A binder for this site on MJ0774, an uncharacterized HTH-type transcriptional regulator from Methanocaldococcus jannaschii, faces a largely polar surface. On this part of the arsR-type domain, glutamates and lysines lie beside a small patch of leucine and tyrosine, so burying the patch means accommodating charges of both signs.

Target sequence: LTKIDEKVVKEAMHSLGISVGHQILNHLTPAQSEIVRAMAELGGSATVTQLAEYLKKSPSTIGTHLSDIYEMGYIYKEREGNNVYYKLSKELRDVLIGEDDELEM

Starting antibody Fv: VH: QVQLVQSGAEVKKPGASVKVSCKGSGYTFTDHSMHWVRQAPGQRLEWIGEIFAPIGKTKYNQKFKGRVTLTVDISASTAYMELSSLRSEDTAVYYCARARIVDGGGKLLDIWGQGTLVTVSS VL: DVVMTQSPLSLPVTPGEPASISCRSSQSLVDIDGVTYLNWYLQKPGQSPQLLIYGVSNRASGVPDRFSGSGSGTDFTLKISRVEAEDVGVYYCMQMLHDPYTFGQGTKVEIK

This is the structural model for those sequences.
């Protein structure tokens, strides 16, 4: 493989990630998609409380949808103290946010 | 305890601007929107707008759009309301209030600041 | 803008007697999920507003059970079963469904 082959491979891997991200979005219900897109607008990470406030929906409803999306494997969660943050998978992040926004930080 | 503490009273001339601060403590500032509401002497409460703290997304009562700007400083847990091109009818007490979304109860403003009197006189 | 209309605007009461305040909205306050976005606030003399009732009938923390809310759609009522001296002030209904959020005119409750 040459230097041109490296660029082609990198671009192909990025395009594949975008395609997987779109396939994930196609598997989500409208309610789940709304939540994932809200997570993207919040920077790719959010608590139940933040999503409830942002979407103006009950915390229980938000929590149920997040649990379902988590069980599907499309988001993951991390604990910070008493707070649980739900985070977009890389594939969803790439489609909805773009990788460049995080690299510039 | 959850508190919202506002900046002190202001006296302004017509045409000037005012910036009121609202510092939150005792809760996670970035979990909530902050709303601003005013009350002219002897009048009903009037909603000005809201800002969602983690990303600074705003929504304004159209009556004030173009004259009001809501901002937050997350590191200071402080919200700000700036009102420009002041007139005598802007004389009012200005309140900040924390919003919550609750199951079965919808949206509500549960904690209010002490209020900031802004007097506009020529 | 959704107009919130309170009745009466002035309500002198005798301590120990009931009081009732009406609030009507110019549009339904029920969202597609069945939640009704009607709240009640009390502003005691010289104080900031305080939340009494949210979602029509839910008492906020620390609010005595003599306060109750009811209603549906566009027609709402706040009741105080036995008025006490500390209940004086101006009561406001507020809708938080329709942009911009709006308050009623207020009902001034005072001891006669």
């Amino acid at each position: 493989l040459t230097k041109i082959d490296e660029k082609v491979v990198k671009e192909a891997m990025h395009s594949l990630g975008i395609s997987v991200g779109h396939q994930i979005l196609n598997h989500l219900t409208p309610a789940q998609s709304e939540i994932v897109r809200a997570m993207a607008e919040l920077g790719g990470s959010a608590t139940v409380t933040q999503l409830a406030e942002y979407l103006k929906k009950s915390p229980s409803t938000i929590g149920t949808h997040l649990s379902d999306i988590y069980e599907m494997g499309y988001i993951y969660k991390e604990r910070e103290g008493n707070n649980v943050y739900y985070k977009l998978s890389k594939e969803l992040r790439d489609v909805l946010i773009g990788e460049d926004d995080e690299l510039e930080m | 305890q959850v508190q919202l503490v506002q900046s002190g009273a202001e006296v302004k001339k017509p045409g000037a601007s005012v910036k009121v601060s609202c510092k939150g403590s005792g809760y996670t500032f970035t979990d909530h929107s902050m709303h601003w509401v005013r009350q002219a002497p002897g009048q009903r409460l009037e909603w000005i707008g809201e800002i969602f703290a983690p990303i600074g997304k705003t929504k304004y009562n159209q009556k004030f759009k173009g004259r009001v700007t809501l901002t937050v400083d997350i590191s200071a847990s402080t919200a700000y309301m700036e009102l420009s091109s002041l007139r005598s009818e802007d004389t009012a007490v200005y309140y900040c209030a924390r919003a919550r979304i609750v199951d079965g109860g919808g949206k509500l403003l549960d904690i209010w600041g002490q209020g900031t009197l802004v007097t506009v006189s020529s | 803008d959704v107009v919130m209309t309170q009745s009466p605007l002035s309500l002198p009461v005798t301590p120990g007697e009931p009081a009732s305040i009406s609030c009507r909205s110019s549009q339904s306050l029920v969202d597609i999920d069945g939640v009704t976005y009607l709240n009640w606030y009390l502003q005691k003399p010289g104080q900031s507003p305080q939340l009494l009732i949210y979602g029509v009938s839910n008492r906020a923390s620390g609010v005595p059970d003599r306060f109750s809310g009811s209603g549906s759609g566009t027609d709402f009522t706040l009741k105080i079963s036995r008025v006490e001296a500390e209940d004086v002030g101006v009561y406001y209904c507020m809708q938080m469904l329709h942009d911009p959020y709006t308050f009623g005119q207020g009902t001034k409750v005072e001891i006669k």

The prefixes H: and L: mark the antibody's heavy and light chains, and unprefixed residues are the target's. Numbering is sequential along each chain. Every structure and outcome here comes from computation, not from measurement.

## Mutant 1: H:54, H:55 and H:101

Lysines go in place of H:Pro54 and H:Ile55 in CDR-H2, and glycine in place of H:Ile101 in CDR-H3. The proline grazes Gln50, H:Ile55 rests against Leu42 and Tyr54, and H:Ile101 covers Ala52, Glu53, Lys56 and Lys57.

The mutant ranks far lower than the starting design, which remains the baseline, the best design so far. No reliable pose emerges, plausibly because two nonpolar contact points disappear together.

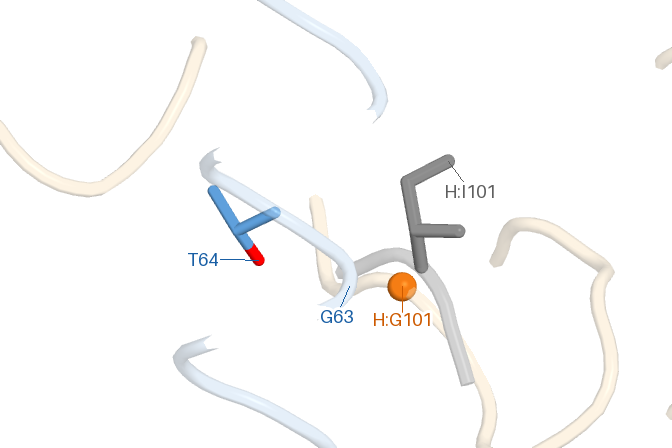
Glycine in place of H:Ile101 near Gly63 and Thr64, with the baseline overlaid on the mutant's pose (old side chain gray, new orange, target blue). Here and below, any dashes link polar atoms that lie close in one sampled model; some don't hold up in repeat predictions, and the text doesn't count them.

## Mutant 2: H:53, H:54 and H:55

CDR-H2 receives proline in place of H:Ala53, leucine in place of H:Pro54 and valine in place of H:Ile55. Of the old residues, only the isoleucine makes substantial contact, with Leu42 and Tyr54.

The combination is predicted to improve binding and becomes the baseline. H:Leu54 lies against Gln50, H:Val55 keeps only Leu42, and H:Pro53 makes no consistent contact. The new packing may outweigh the hydrogen bonds lost from H:Thr30 to Gln50 and H:Ser33 to Glu53, though this mutant isolates no single replacement.

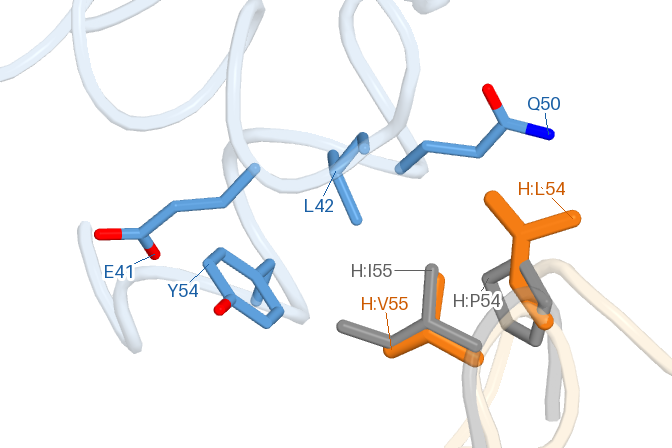
Valine in place of H:Ile55 and leucine in place of H:Pro54, with Glu41, Leu42, Gln50 and Tyr54.

## Mutant 3: H:57 and H:103

Phenylalanine goes in place of H:Lys57, which leans on Tyr54, and tryptophan in place of H:Asp103, which hydrogen-bonds to Ser58 and Ser60.

This is expected to be a much weaker binder, and its placement is uncertain. A bulky indole probably cannot reproduce the carboxylate's bonds to the serines, although either replacement could be responsible.

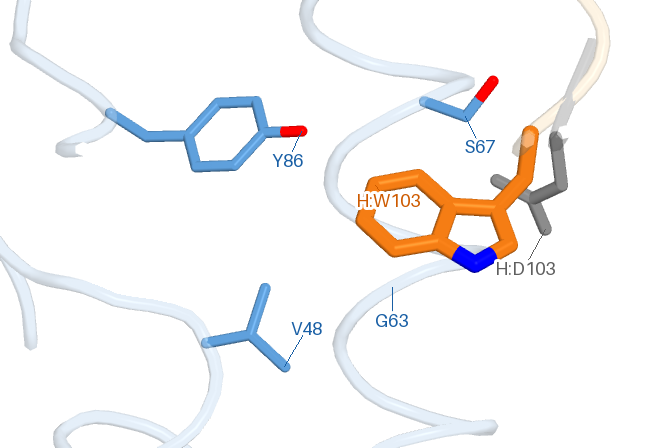
Tryptophan in place of H:Asp103 near Val48, Gly63, Ser67 and Tyr86, with the baseline overlaid on the mutant's pose.

## Mutant 4: H:50

Glutamine is tried in place of H:Glu50, the CDR-H2 residue that forms a salt bridge with Lys56.

The replacement is predicted to be severely damaging, leaving no dependable pose. Glutamine keeps nearly the same shape, so the negative charge is likely what matters.

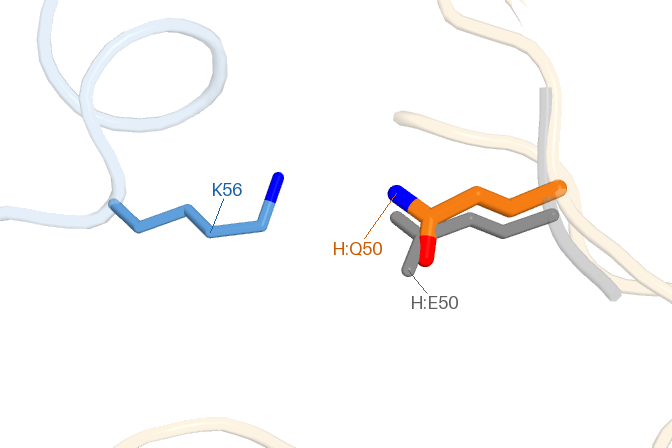
Glutamine in place of H:Glu50, with Lys56.

## Mutant 5: H:55

Isoleucine returns in place of H:Val55, which touches Leu42.

The mutant ranks far lower and cannot be placed with confidence. Since isoleucine fits the starting design, its extra carbon may be a problem only beside H:Pro53 and H:Leu54. The contacts do not explain so large a drop.

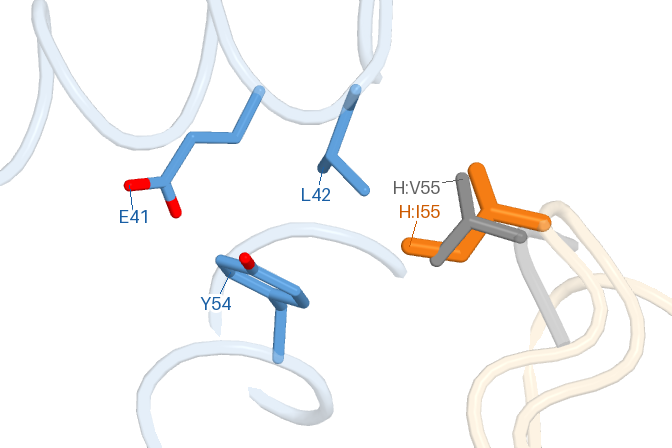
Isoleucine in place of H:Val55, with Glu41, Leu42 and Tyr54.

## Mutant 6: H:32 and H:101

This mutant has methionine in place of H:His32 in CDR-H1 and asparagine in place of H:Ile101. The histidine brushes Glu53, while the isoleucine bonds to Glu53 through its backbone and lies against Glu53, Lys56 and Lys57.

Together they are predicted to impair binding greatly. Lost isoleucine packing is a possible cause, but no trustworthy pose is available to check.

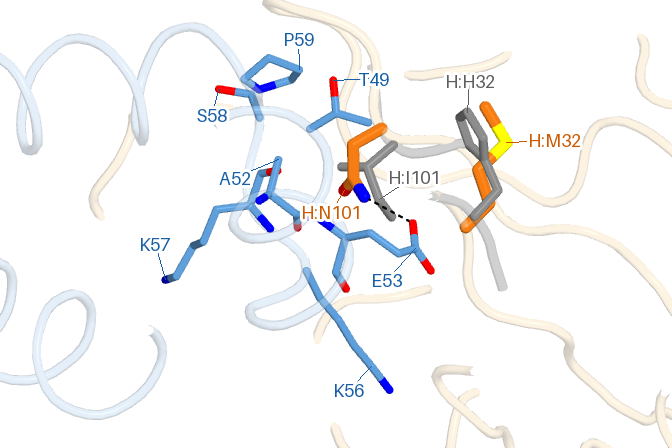
Asparagine in place of H:Ile101 and methionine in place of H:His32, with Ala52, Glu53, Lys56 and Lys57.

## Mutant 7: H:31, H:52 and H:102

Tyrosine goes in place of H:Asp31, and leucines in place of H:Phe52 and H:Val102. The aspartate touches Thr49 and hydrogen-bonds to Gln50, the phenylalanine spans Leu42, Gln50, Glu53 and Tyr54, and the valine skims Pro59.

A far weaker binder is expected, with no settled pose. Removing the broad aromatic contact is a reasonable suspect, though its effect is not separated from the others.

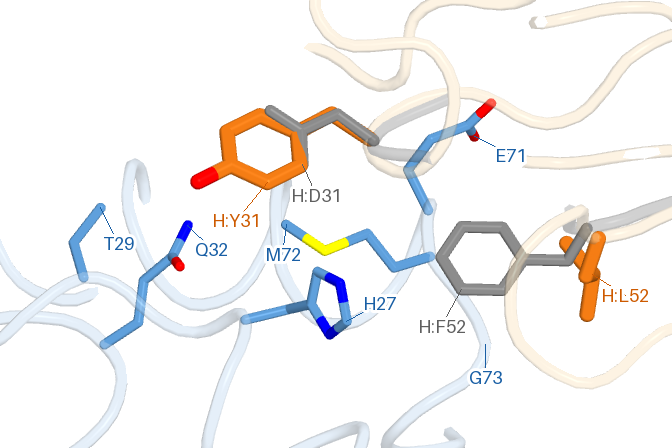
Tyrosine in place of H:Asp31 and leucine in place of H:Phe52 near His27, Gln32, Glu71 and Met72, with the baseline overlaid on the mutant's pose.

## Mutant 8: H:54, H:99 and H:101

The replacements are threonine in place of H:Leu54, lysine in place of H:Ala99 and asparagine in place of H:Ile101. The leucine meets Gln50, the alanine just reaches Glu53, and the isoleucine covers Glu53, Lys56 and Lys57.

The mutant ranks lower and docks differently. H:Thr54 bonds to the His27 backbone, H:Lys99 forms salt bridges with Asp68 and Glu71, and H:Asn101 bonds to Asp68 and the Thr64 backbone. These polar contacts apparently do not repay the loss of the original fit.

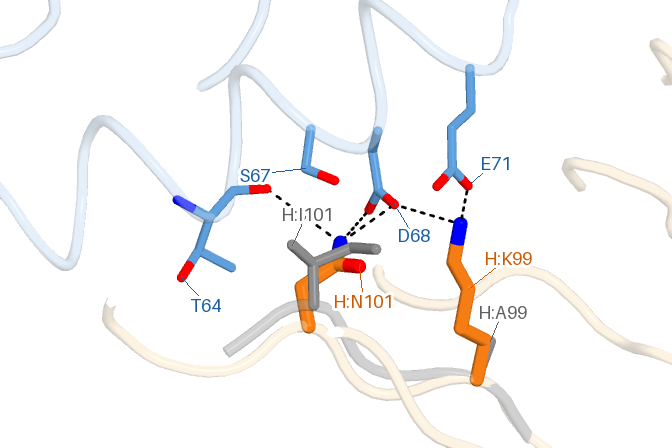
Asparagine in place of H:Ile101 and lysine in place of H:Ala99 near Thr64, Asp68 and Glu71, with the baseline overlaid on the mutant's pose.

## Mutant 9: H:101

Histidine alone goes in place of H:Ile101, beside Glu53, Lys56 and Lys57.

It is predicted to be highly damaging and yields no reliable pose. A rigid ring may be too wide for a position where the binder's backbone comes close enough to bond to Glu53.

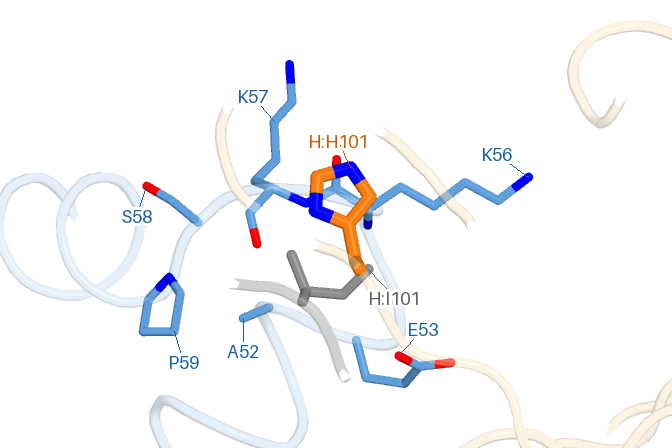
Histidine in place of H:Ile101, with Ala52, Glu53, Lys56 and Lys57.

## Mutant 10: H:54

Glutamine is introduced in place of H:Leu54, which rests on Gln50.

Binding is predicted to be sharply impaired, and the pose is unresolved. An amide could in principle bond to Gln50, but this position seems to prefer nonpolar packing, which costs less in stripping away water.

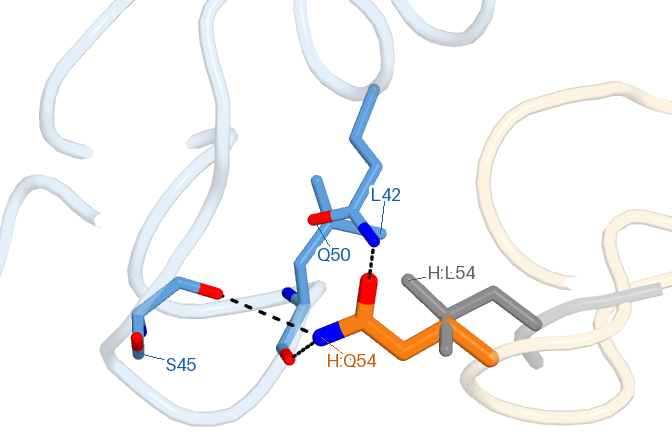
Glutamine in place of H:Leu54, with Leu42, Ser45 and Gln50.

## Mutant 11: H:107

CDR-H3 takes isoleucine in place of H:Lys107, which lies against the target's Lys56.

This is expected to be a much stronger binder, and it becomes the baseline. H:Ile107 contacts the same lysine. It probably preserves packing along the hydrocarbon part of Lys56 while removing repulsion between positive charges.

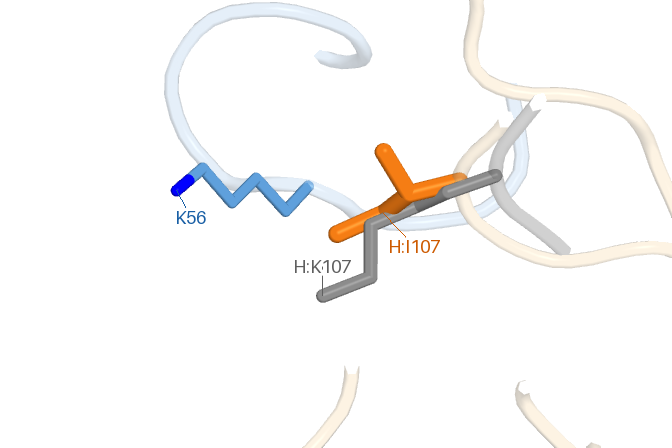
Isoleucine in place of H:Lys107, with Lys56.

## Mutant 12: H:100 and H:101

Asparagine goes in place of H:Arg100, which grazes Glu53, and serine in place of H:Ile101, which covers Glu53, Lys56 and Lys57.

The pair is predicted to be slightly advantageous and is carried forward. Both new residues bond to Glu53 through their backbones. H:Ser101 also hydrogen-bonds to the backbones of Ala52 and Lys57 and nestles against Ala52, Glu53 and Pro59.

Elsewhere, H:His32 and the H:Ser33 backbone gain bonds to Glu53, and L:Asp31 forms a salt bridge with Lys57. Bonds from H:Asp103 to Ser58 and L:Tyr101 to Lys56 are lost, a trade that may explain the modest gain.

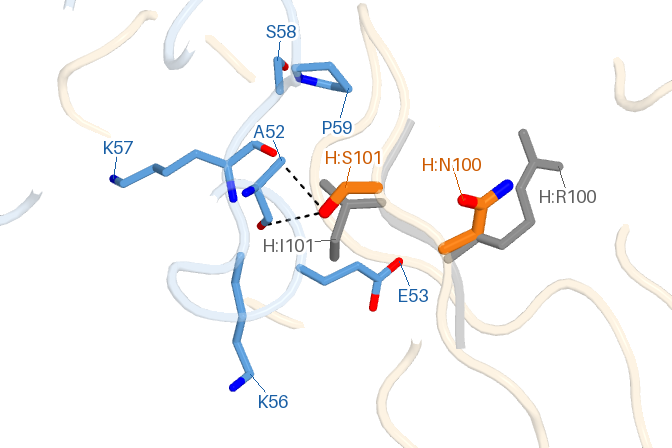
Serine in place of H:Ile101 and asparagine in place of H:Arg100, with Ala52, Glu53, Lys57 and Pro59.

## Mutant 13: H:57

Phenylalanine is tried by itself in place of H:Lys57, which now forms a salt bridge with Glu41 and both touches and hydrogen-bonds to Tyr54.

The mutant ranks lower than the baseline. The ring still meets Tyr54 but can make neither polar interaction, which likely explains the decline. H:Leu54 also shifts from Gln50 to Leu42, and H:Ser33 and H:Asn100 lose their backbone bonds to Glu53.

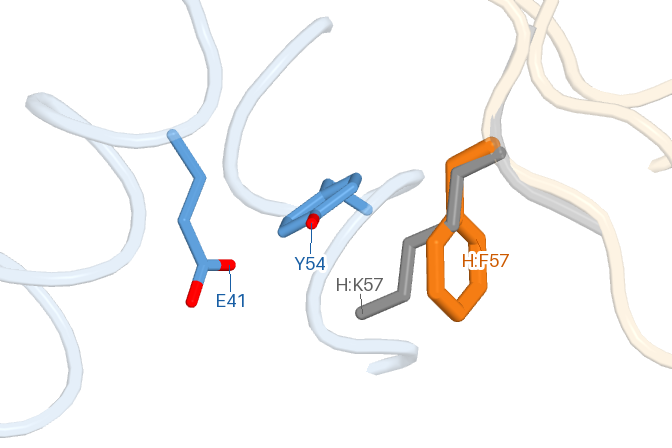
Phenylalanine in place of H:Lys57, with Glu41 and Tyr54.

## Mutant 14: H:101

Isoleucine returns in place of H:Ser101, the partner of the Ala52 and Lys57 backbones, while H:Asn100 stays.

The reversal is predicted to impair binding. Isoleucine packs broadly, and the H:Asp103 and L:Tyr101 bonds return, but the serine's bonds to the target backbone vanish, as does the bridge from H:Lys57 to Glu41. This suggests that serine drives the gain in mutant 12, through a small hydroxyl-bearing side chain that suits the tight space.

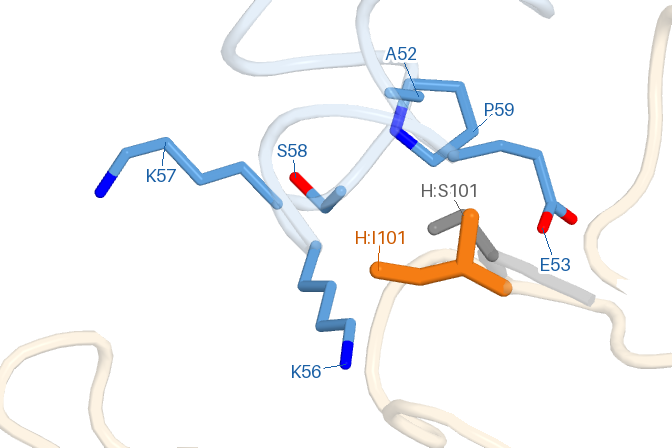
Isoleucine in place of H:Ser101, with Ala52, Glu53, Lys56, Lys57 and Ser58.

## Mutant 15: H:54

The original proline goes back in place of H:Leu54, which sits against Gln50.

A weaker binder is expected, so the baseline stands. Proline makes no lasting contact, and hydrogen bonds from H:Asp31 to Gln50 and H:His32 to Glu53 disappear. Leucine may therefore both supply packing and help seat the neighboring CDR-H1.

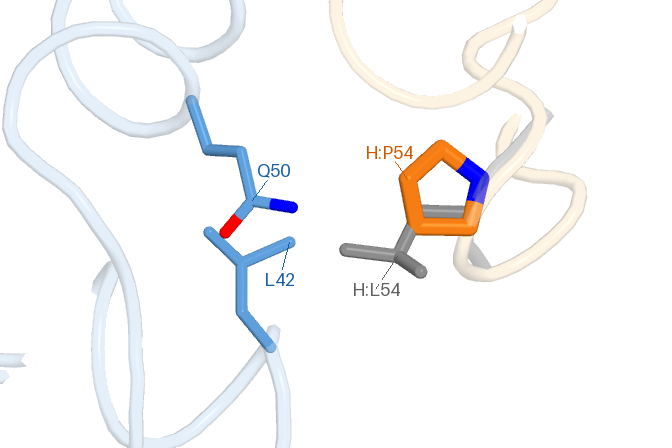
Proline in place of H:Leu54, with Leu42 and Gln50.

## The resulting design

Mutant 12 is the best overall and ranks far higher than the start. It carries H:Pro53, H:Leu54, H:Val55, H:Asn100, H:Ser101 and H:Ile107, and its interface is predicted with confidence.

Final sequence: VH: QVQLVQSGAEVKKPGASVKVSCKGSGYTFTDHSMHWVRQAPGQRLEWIGEIFPLVGKTKYNQKFKGRVTLTVDISASTAYMELSSLRSEDTAVYYCARANSVDGGGILLDIWGQGTLVTVSS VL: DVVMTQSPLSLPVTPGEPASISCRSSQSLVDIDGVTYLNWYLQKPGQSPQLLIYGVSNRASGVPDRFSGSGSGTDFTLKISRVEAEDVGVYYCMQMLHDPYTFGQGTKVEIK

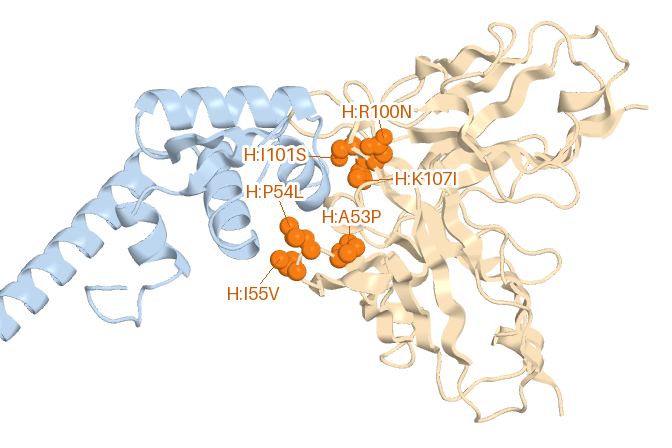
The whole final complex, with the target pale blue, the binder pale orange and side chains that differ from the start as orange spheres.

## What this target wants

The predictions favor matching the site's charges: H:Glu50 opposite Lys56, H:Lys57 opposite Glu41, and nonpolar isoleucine at H:107 alongside Lys56. The unchanged light chain adds L:Asp31 against Lys57, and L:Tyr37 and L:Tyr101 against Lys56.

Around Leu42, Gln50 and Tyr54, they favor closely sized nonpolar side chains, with leucine at H:54 and valine at H:55 beside the retained ring of H:Phe52. Hydrogen bonds take over elsewhere, as CDR-H1 and CDR-H3 surround Glu53, a small serine at H:101 reaches the target backbone, and H:Asp103 holds Ser60. The case for H:Phe52 and H:Asp103 is less direct, since neither is replaced alone.

The predictions argue against neutralizing H:50 or H:57, a positive charge at H:107, histidine at H:101, glutamine or proline at H:54, and isoleucine at H:55 once H:Pro53 and H:Leu54 are present.